# Nanobody recognition of a plant thioredoxin domain-containing protein

The target, a thioredoxin domain-containing protein from Pentapetalae: MLKKDDDEDYEYPLVVLVHNRYRRPKENEKIRDELEKAVHIIWNCRLPSPRCVAIDANTELDLVSALQVSLFPELIFIKAGKIVYREKAIRTADELSKIMAFYYFGAAKPPCLSGVQNLEEVIPTVKSDVKHR

The starting nanobody: QVQLVESGGGLVQPGGSLRLSCAASGFTISTYVMGWYRQAPGKQRELVARFNSGGITYYADSVKGRFTISGDNAKNTVYLQMNSLKPEDTAVYYCNAVPPRDSRGADAGEYWGQGTQVTVSS

Co-folded model of the target and the binder:
């Protein structure tokens, strides 16, 4: 999922949905639906749609811990191997598409991000490969 | 008949500003994805900025923070505000219009203006 080696992943827009399937199931479905709609809006504008992947905290405990996610669901916006934004609110597709445009394509900061600072985080490398044990 | 007419190019010193205009006729800019491309001598044409009426915008990394695309639906005109201009911004700038991917007009093709020259030199 998170690639670093042979690909030019530093230009690869990626949104990770981190959820817990046993917690807040209506919210999980809502954010998934809105995220898919937002990606479609970007695609429809002839722009590179971010890839989206979902991670269940119950099956990916080490990864979710490394990403420092404690409240579910959470969206993690990744560009060029760095976390550029974390979204904890349940946003509409319109809001998410503008957030994507802001962080990935240089658009103006949308009103829903008022007061949010533009900070980047390094993506942790997950080293808990159980196959070595 | 669709027509895109660019204007506002010219000669400017490094650090200066220009505003390009693209007046559209024969279609409504709010129903298209509008963009600016540029082509320097000996180089491939490159996308500089793209915009739709829903507020989704894109900028090439080389112009982020310096260039702003916008539209005026009442005048059916798209603008490119270019600030902090550099010699490497020297190019012919082209306005472009393409229908959204899920539009029934997706096979109408895209439209181009004739271009306007921007030269950044001391």
């Amino acid at each position: 999922m998170l690639k670093k080696d042979d690909d030019e992943d530093y230009e690869y827009p990626l949104v990770v949905l981190v959820h817990n399937r046993y917690r807040r199931p209506k919210e999980n479905e809502k954010i998934r639906d809105e995220l898919e709609k937002a990606v479609h809006i970007i695609w429809n504008c002839r722009l590179p749609s971010p890839r989206c992947v979902a991670i269940d905290a119950n099956t990916e405990l080490d990864l979710v811990s490394a990403l420092q996610v404690s409240l579910f669901p959470e969206l993690i916006f990744i560009k060029a191997g760095k976390i550029v934004y974390r979204e904890k609110a349940i946003r509409t597709a319109d809001e998410l598409s503008k957030i994507m445009a802001f962080y990935y394509f240089g658009a103006a900061k949308p009103p829903c991000l008022s007061g949010v600072q533009n900070l980047e985080e390094v993506i942790p490398t997950v080293k808990s490969d159980v196959k070595h044990r | 008949q669709v027509q895109l007419v660019e204007s506002g190019g010219g000669l400017v010193q490094p650090g200066g500003s220009l505003r390009l205009s693209c007046a559209a006729s024969g279609f409504t800019i709010s129903t298209y994805v509008m963009g600016w491309y540029r082509q320097a001598p000996g180089k491939q044409r490159e996308l500089v900025a793209r915009f739709n009426s829903g507020g989704i915008t894109y900028y090439a990394d080389s112009v982020k923070g310096r260039f702003t695309i916008s539209g005026d639906n009442a005048k059916n005109t798209v603008y490119l505000q270019m600030n902090s201009l550099k010699p490497e911004d020297t190019a012919v700038y082209y306005c472009n219009a393409v229908p959204p991917r899920d539009s029934r007009g997706a096979d109408a093709g895209e439209y181009w203006g004739q271009g306007t020259q921007v030269t950044v030199s001391s």

The site joined two helical stretches of the target, around H40–C45 and S97–F105, with the adjoining loop residues R46–P48, G106 and A107, and strand residue K79. Both chains are numbered sequentially, without an antibody numbering scheme.

All structures and binding effects described here were computed, not measured. Each mutant was compared with the parent sequence, the best design up to that point.

## Y59Q, P99A, R101S and D102S

These four binder residues hydrogen-bonded to the target: Y59 to F105, P99 to R46, R101 to W43 and N44, and D102 to H40 and N44. The mutant was predicted to bind far more weakly. It had no reliable placement, perhaps because two serines could not reach as far as the side chains they replaced.

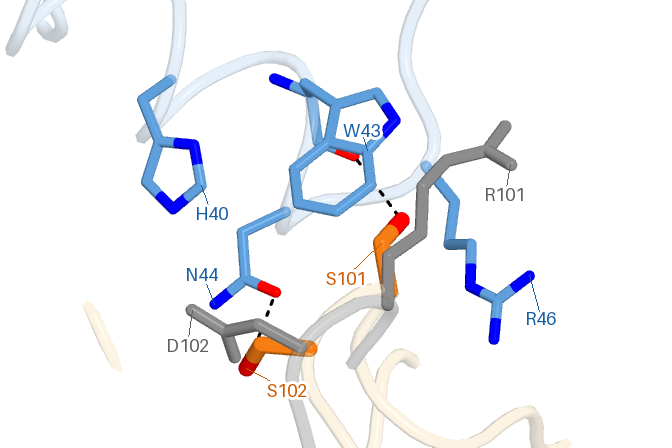
R101S and D102S near target H40, W43, N44 and R46, with old side chains gray, new ones orange and target residues blue. Here and below, any dashes link polar atoms that lie close in one sampled model; only those that persist from model to model count as bonds in the text.

## R50A, I56T, R101K and D102S

In CDR2, R50 bonded to the backbone of target R46, and I56 lay among target I41, C45, S97, K98 and A101. R101 and D102 both held target N44. The changes were computed to be unfavorable. The nanobody adopted a different pose, with A50 against target L61, T56 hydrogen-bonded to target D62 and K101 salt-bridged to target E60. These contacts apparently did not repay the loss of the original ones.

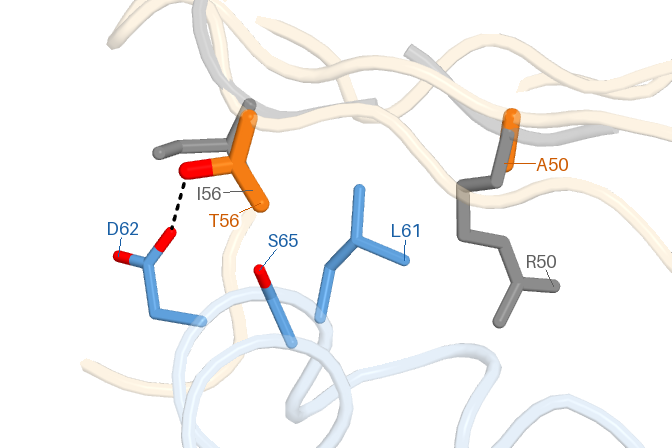
I56T and R50A near target L61, D62 and S65, with the parent laid onto the new pose.

## N52R, G54L, Y59F and P99N

N52 rested against target C45 and G54 grazed target K98, while Y59 and P99 made backbone hydrogen bonds. The modelled interface deteriorated sharply, leaving no dependable pose. Added bulk at 52 and 54 may have crowded the target.

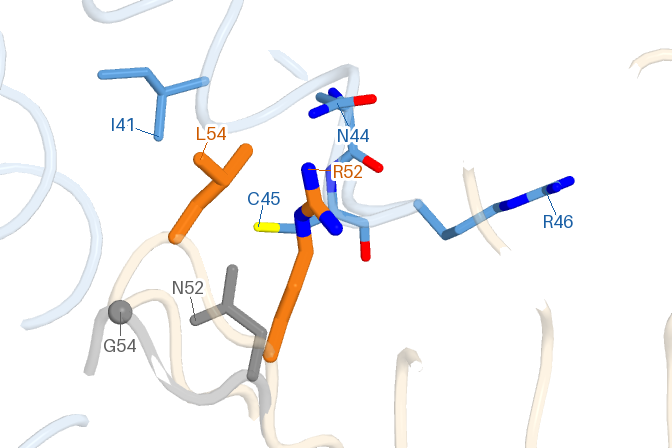
G54L and N52R on the parent's pose, near target I41, N44, C45 and R46.

## P99R and G109Y

P99 bonded through its backbone to target R46, whereas G109 had no steady contact. The pair was predicted to weaken binding greatly, and the complex became uncertain. Replacing proline or glycine can reshape a loop, and R99 may also have repelled target R46.

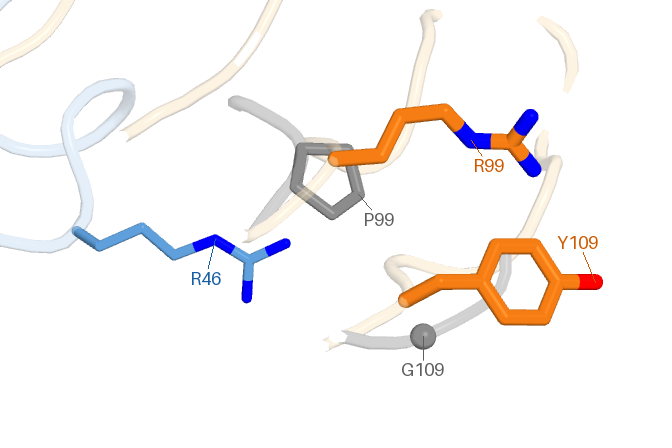
P99R and G109Y on the parent's pose, with target R46.

## T57A, V98I, S103R and A108D

T57 touched target A107 and V98 touched target R46; binder S103 and A108 made no lasting contact. This mutant was computed to be strongly unfavorable and could not be placed with confidence. The two modest contacts at stake did not explain so large an effect.

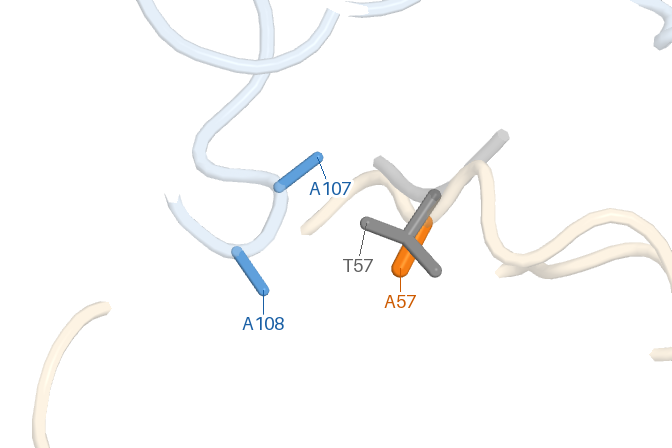
T57A beside target A107 and A108.

## Y59G, P100A, R101Y and D102L

Y59 paired with the backbone of target F105, P100 skimmed target N44 and R46, and R101 and D102 bonded to the H40–N44 stretch. Predicted binding was much weaker, with no trustworthy pose. Tyrosine and leucine probably suited this polar patch poorly.

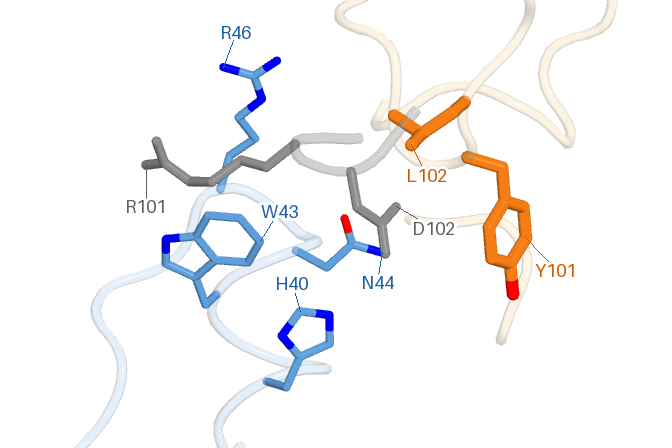
R101Y and D102L on the parent's pose, near target H40, W43, N44 and R46.

## P99G, P100H, D102P and A106D

P99, P100 and D102 lay along target N44 and R46, while binder A106 had no steady partner. The modelled interface deteriorated severely and lost its defined arrangement. Removing two prolines and introducing another plausibly bent CDR3 away from its hydrogen bonds.

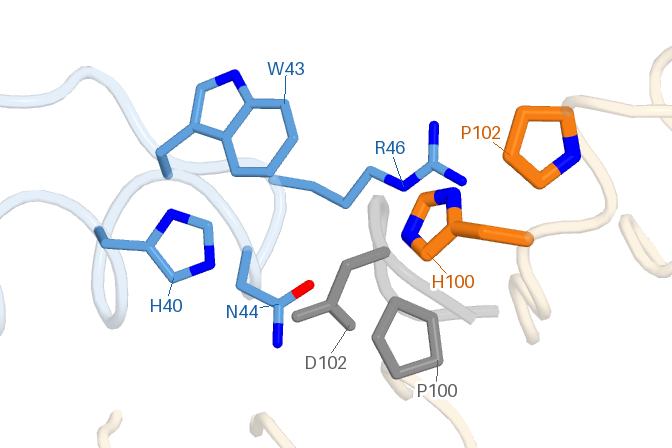
D102P and P100H on the parent's pose, near target H40, W43, N44 and R46.

## V33E, R50I, I56T and T57P

V33 and I56 flanked target C45, R50 met target R46 and L47, and T57 met target A107. The changes were predicted to weaken binding drastically. No convincing complex emerged, possibly because the cover over C45 became polar and isoleucine could not supply the side-chain hydrogen bond of R50.

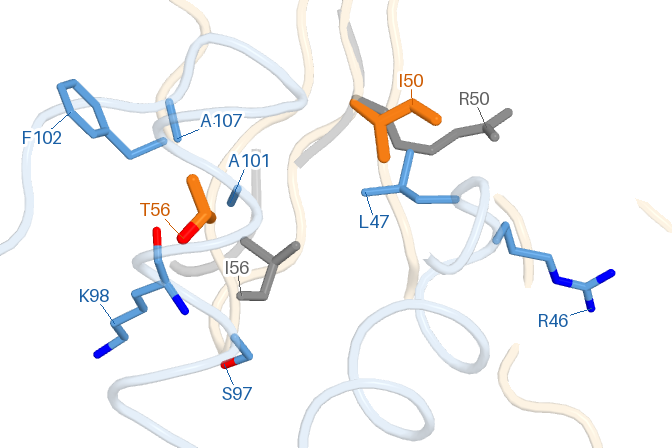
I56T and R50I on the parent's pose, near target R46, L47, S97, K98 and A101.

## V33L, Y58D, Y59D and V98L

V33 and V98 touched target C45 and R46, respectively. Y58 lay against target L47 and F105, and Y59 against target G106. The combination was computed to be highly unfavorable, and its pose was unresolved. Aspartates were likely poor substitutes for aromatic rings on this largely nonpolar surface.

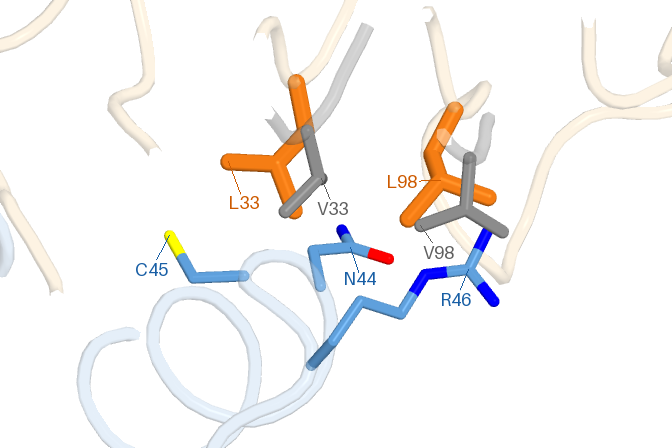
V33L and V98L near target N44, C45 and R46.

## N52K, T57S, D102R and D107P

N52 contacted target C45, T57 contacted target A107, and D102 bonded to target H40 and N44. Binder D107 had no steady contact. The mutant was predicted to bind more tightly and became the parent sequence.

K52 stayed against target C45, while S57 only brushed the target and P107 remained free. Y58 gained contact with target P48, and framework K64 gained a hydrogen bond to the backbone of target Y104. However, R102 made neither of the aspartate's bonds, and R101 lost one to target N44. The new contacts, or a proline-stiffened CDR3, may have outweighed these losses, but no single change could be credited.

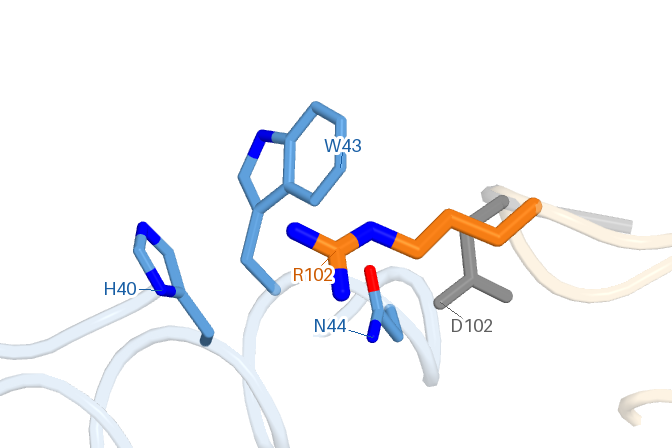
D102R near target H40, W43 and N44.

## P100S and R101V

P100 lightly touched target N44 and R46. R101 lay along target W43, N44 and R46, bonding to the backbone of the first two. The modelled interface deteriorated greatly, and the nanobody's position became unclear. Valine lacks arginine's reach and side-chain hydrogen-bond donors, and serine may have loosened the loop.

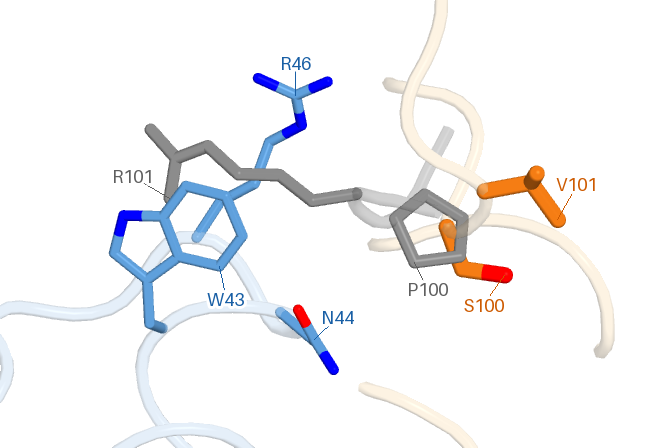
R101V and P100S on the parent's pose, near target W43, N44 and R46.

## V33I, I56L, S57A and R102I

V33 touched target C45, and I56 now nestled against target I42, C45 and L47. S57 and R102 made only glancing contacts. The mutant was predicted to bind much more weakly and had no credible pose. Since the changes at 33 and 56 preserved hydrophobicity, shape may have mattered there.

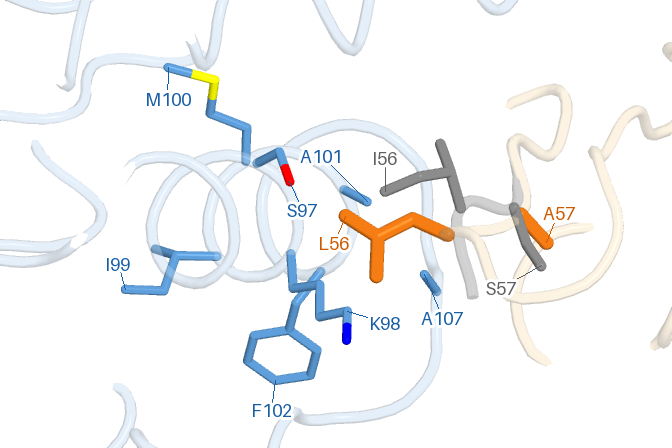
I56L and S57A on the parent's pose, near target S97, K98, A101 and A107.

## R102D and R104P

R102 only grazed target N44, and binder R104 had no steady contact. The changes were computed to be favorable, and this mutant became the parent sequence.

The restored D102 again bonded to target H40 and, through its backbone, to N44, and R101 regained its lost bond to N44. P104 made no steady contact. The short carboxylate appeared to suit the histidine, although the proline may also have helped by restraining the loop.

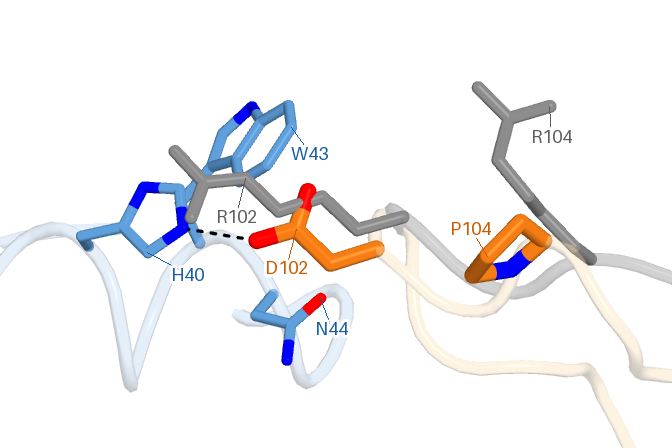
R102D and R104P with target H40, W43 and N44.

## G55S and Y59G

G55 skimmed target K98, while Y59 bonded to target F105 and leaned on G106. The pair was predicted to weaken binding severely, and no pose was well supported. Glycine could still make the backbone bond at 59, but losing the ring may have destabilized that segment, and S55 may have strained the CDR2 turn.

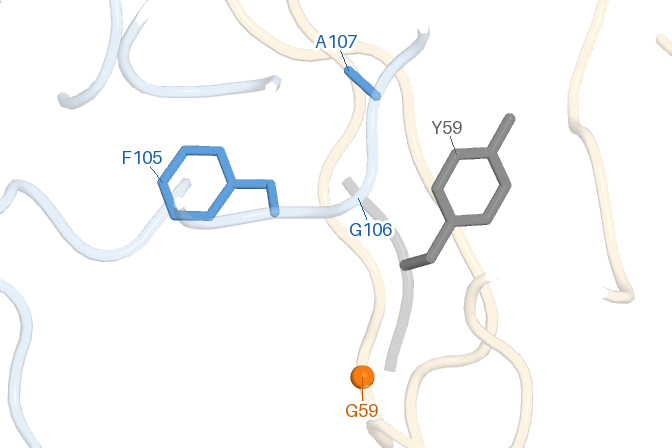
Y59G on the parent's pose, beside target F105, G106 and A107.

## R50P and Y59S

R50 bonded to the backbone of target R46 and touched L47, while Y59 held target F105 and G106. This mutant was computed to be very unfavorable, with no settled placement. Proline could not reproduce the arginine's bond and may have distorted the strand, and serine lacked the tyrosine's bulk.

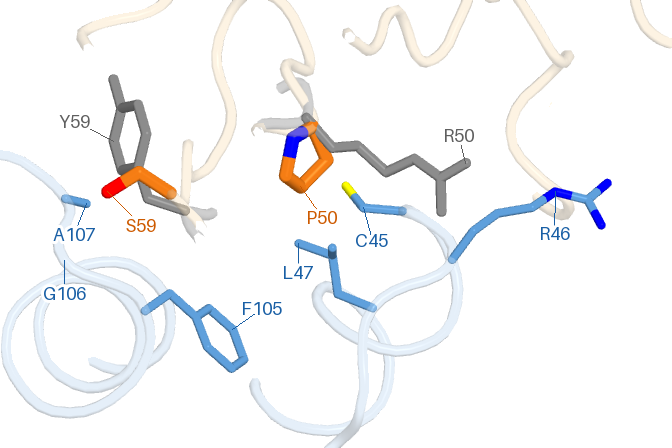
Y59S and R50P on the parent's pose, near target R46, L47, F105 and G106.

## The final design and the target's preferences

The best design carried N52K, T57S, R104P and D107P. It had a confidently modelled interface and was predicted to bind far more tightly than the starting nanobody.

Its sequence: QVQLVESGGGLVQPGGSLRLSCAASGFTISTYVMGWYRQAPGKQRELVARFKSGGISYYADSVKGRFTISGDNAKNTVYLQMNSLKPEDTAVYYCNAVPPRDSPGAPAGEYWGQGTQVTVSS

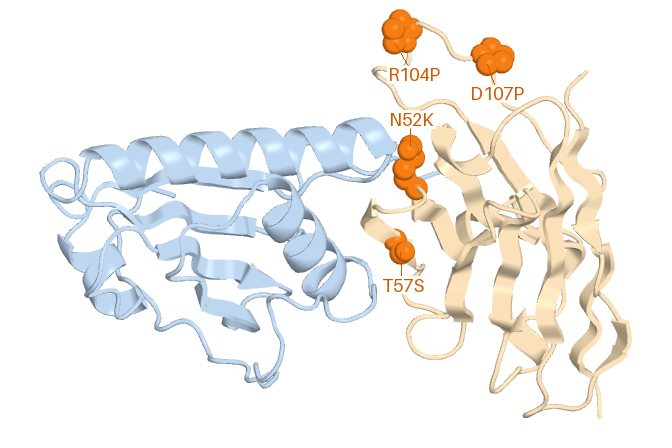
The final complex, with the target pale blue, the binder pale orange and side chains that differ from the start as orange spheres.

The predictions favored hydrogen bonds to the target's W43–R46 stretch from binder R50, P99 and R101, including long arginine side chains that reached backbone atoms. Aspartate at 102 complemented target H40, although one improved mutant did without it. Nonpolar contact came from V33 and I56 around target C45, V98 against target R46, and Y58 against target L47 and F105. Y59 and framework K64 secured the target's Y104–G106 backbone. Lysine at 52, serine at 57 and prolines at the noncontacting positions 104 and 107 accompanied the gains.

The predictions disfavored every mutant that altered binder position 33, 50, 56, 58, 59, 98, 99, 100 or 101, even conservatively. Because changes always came in groups, they favored preserving this set as a whole, without showing that each member was essential.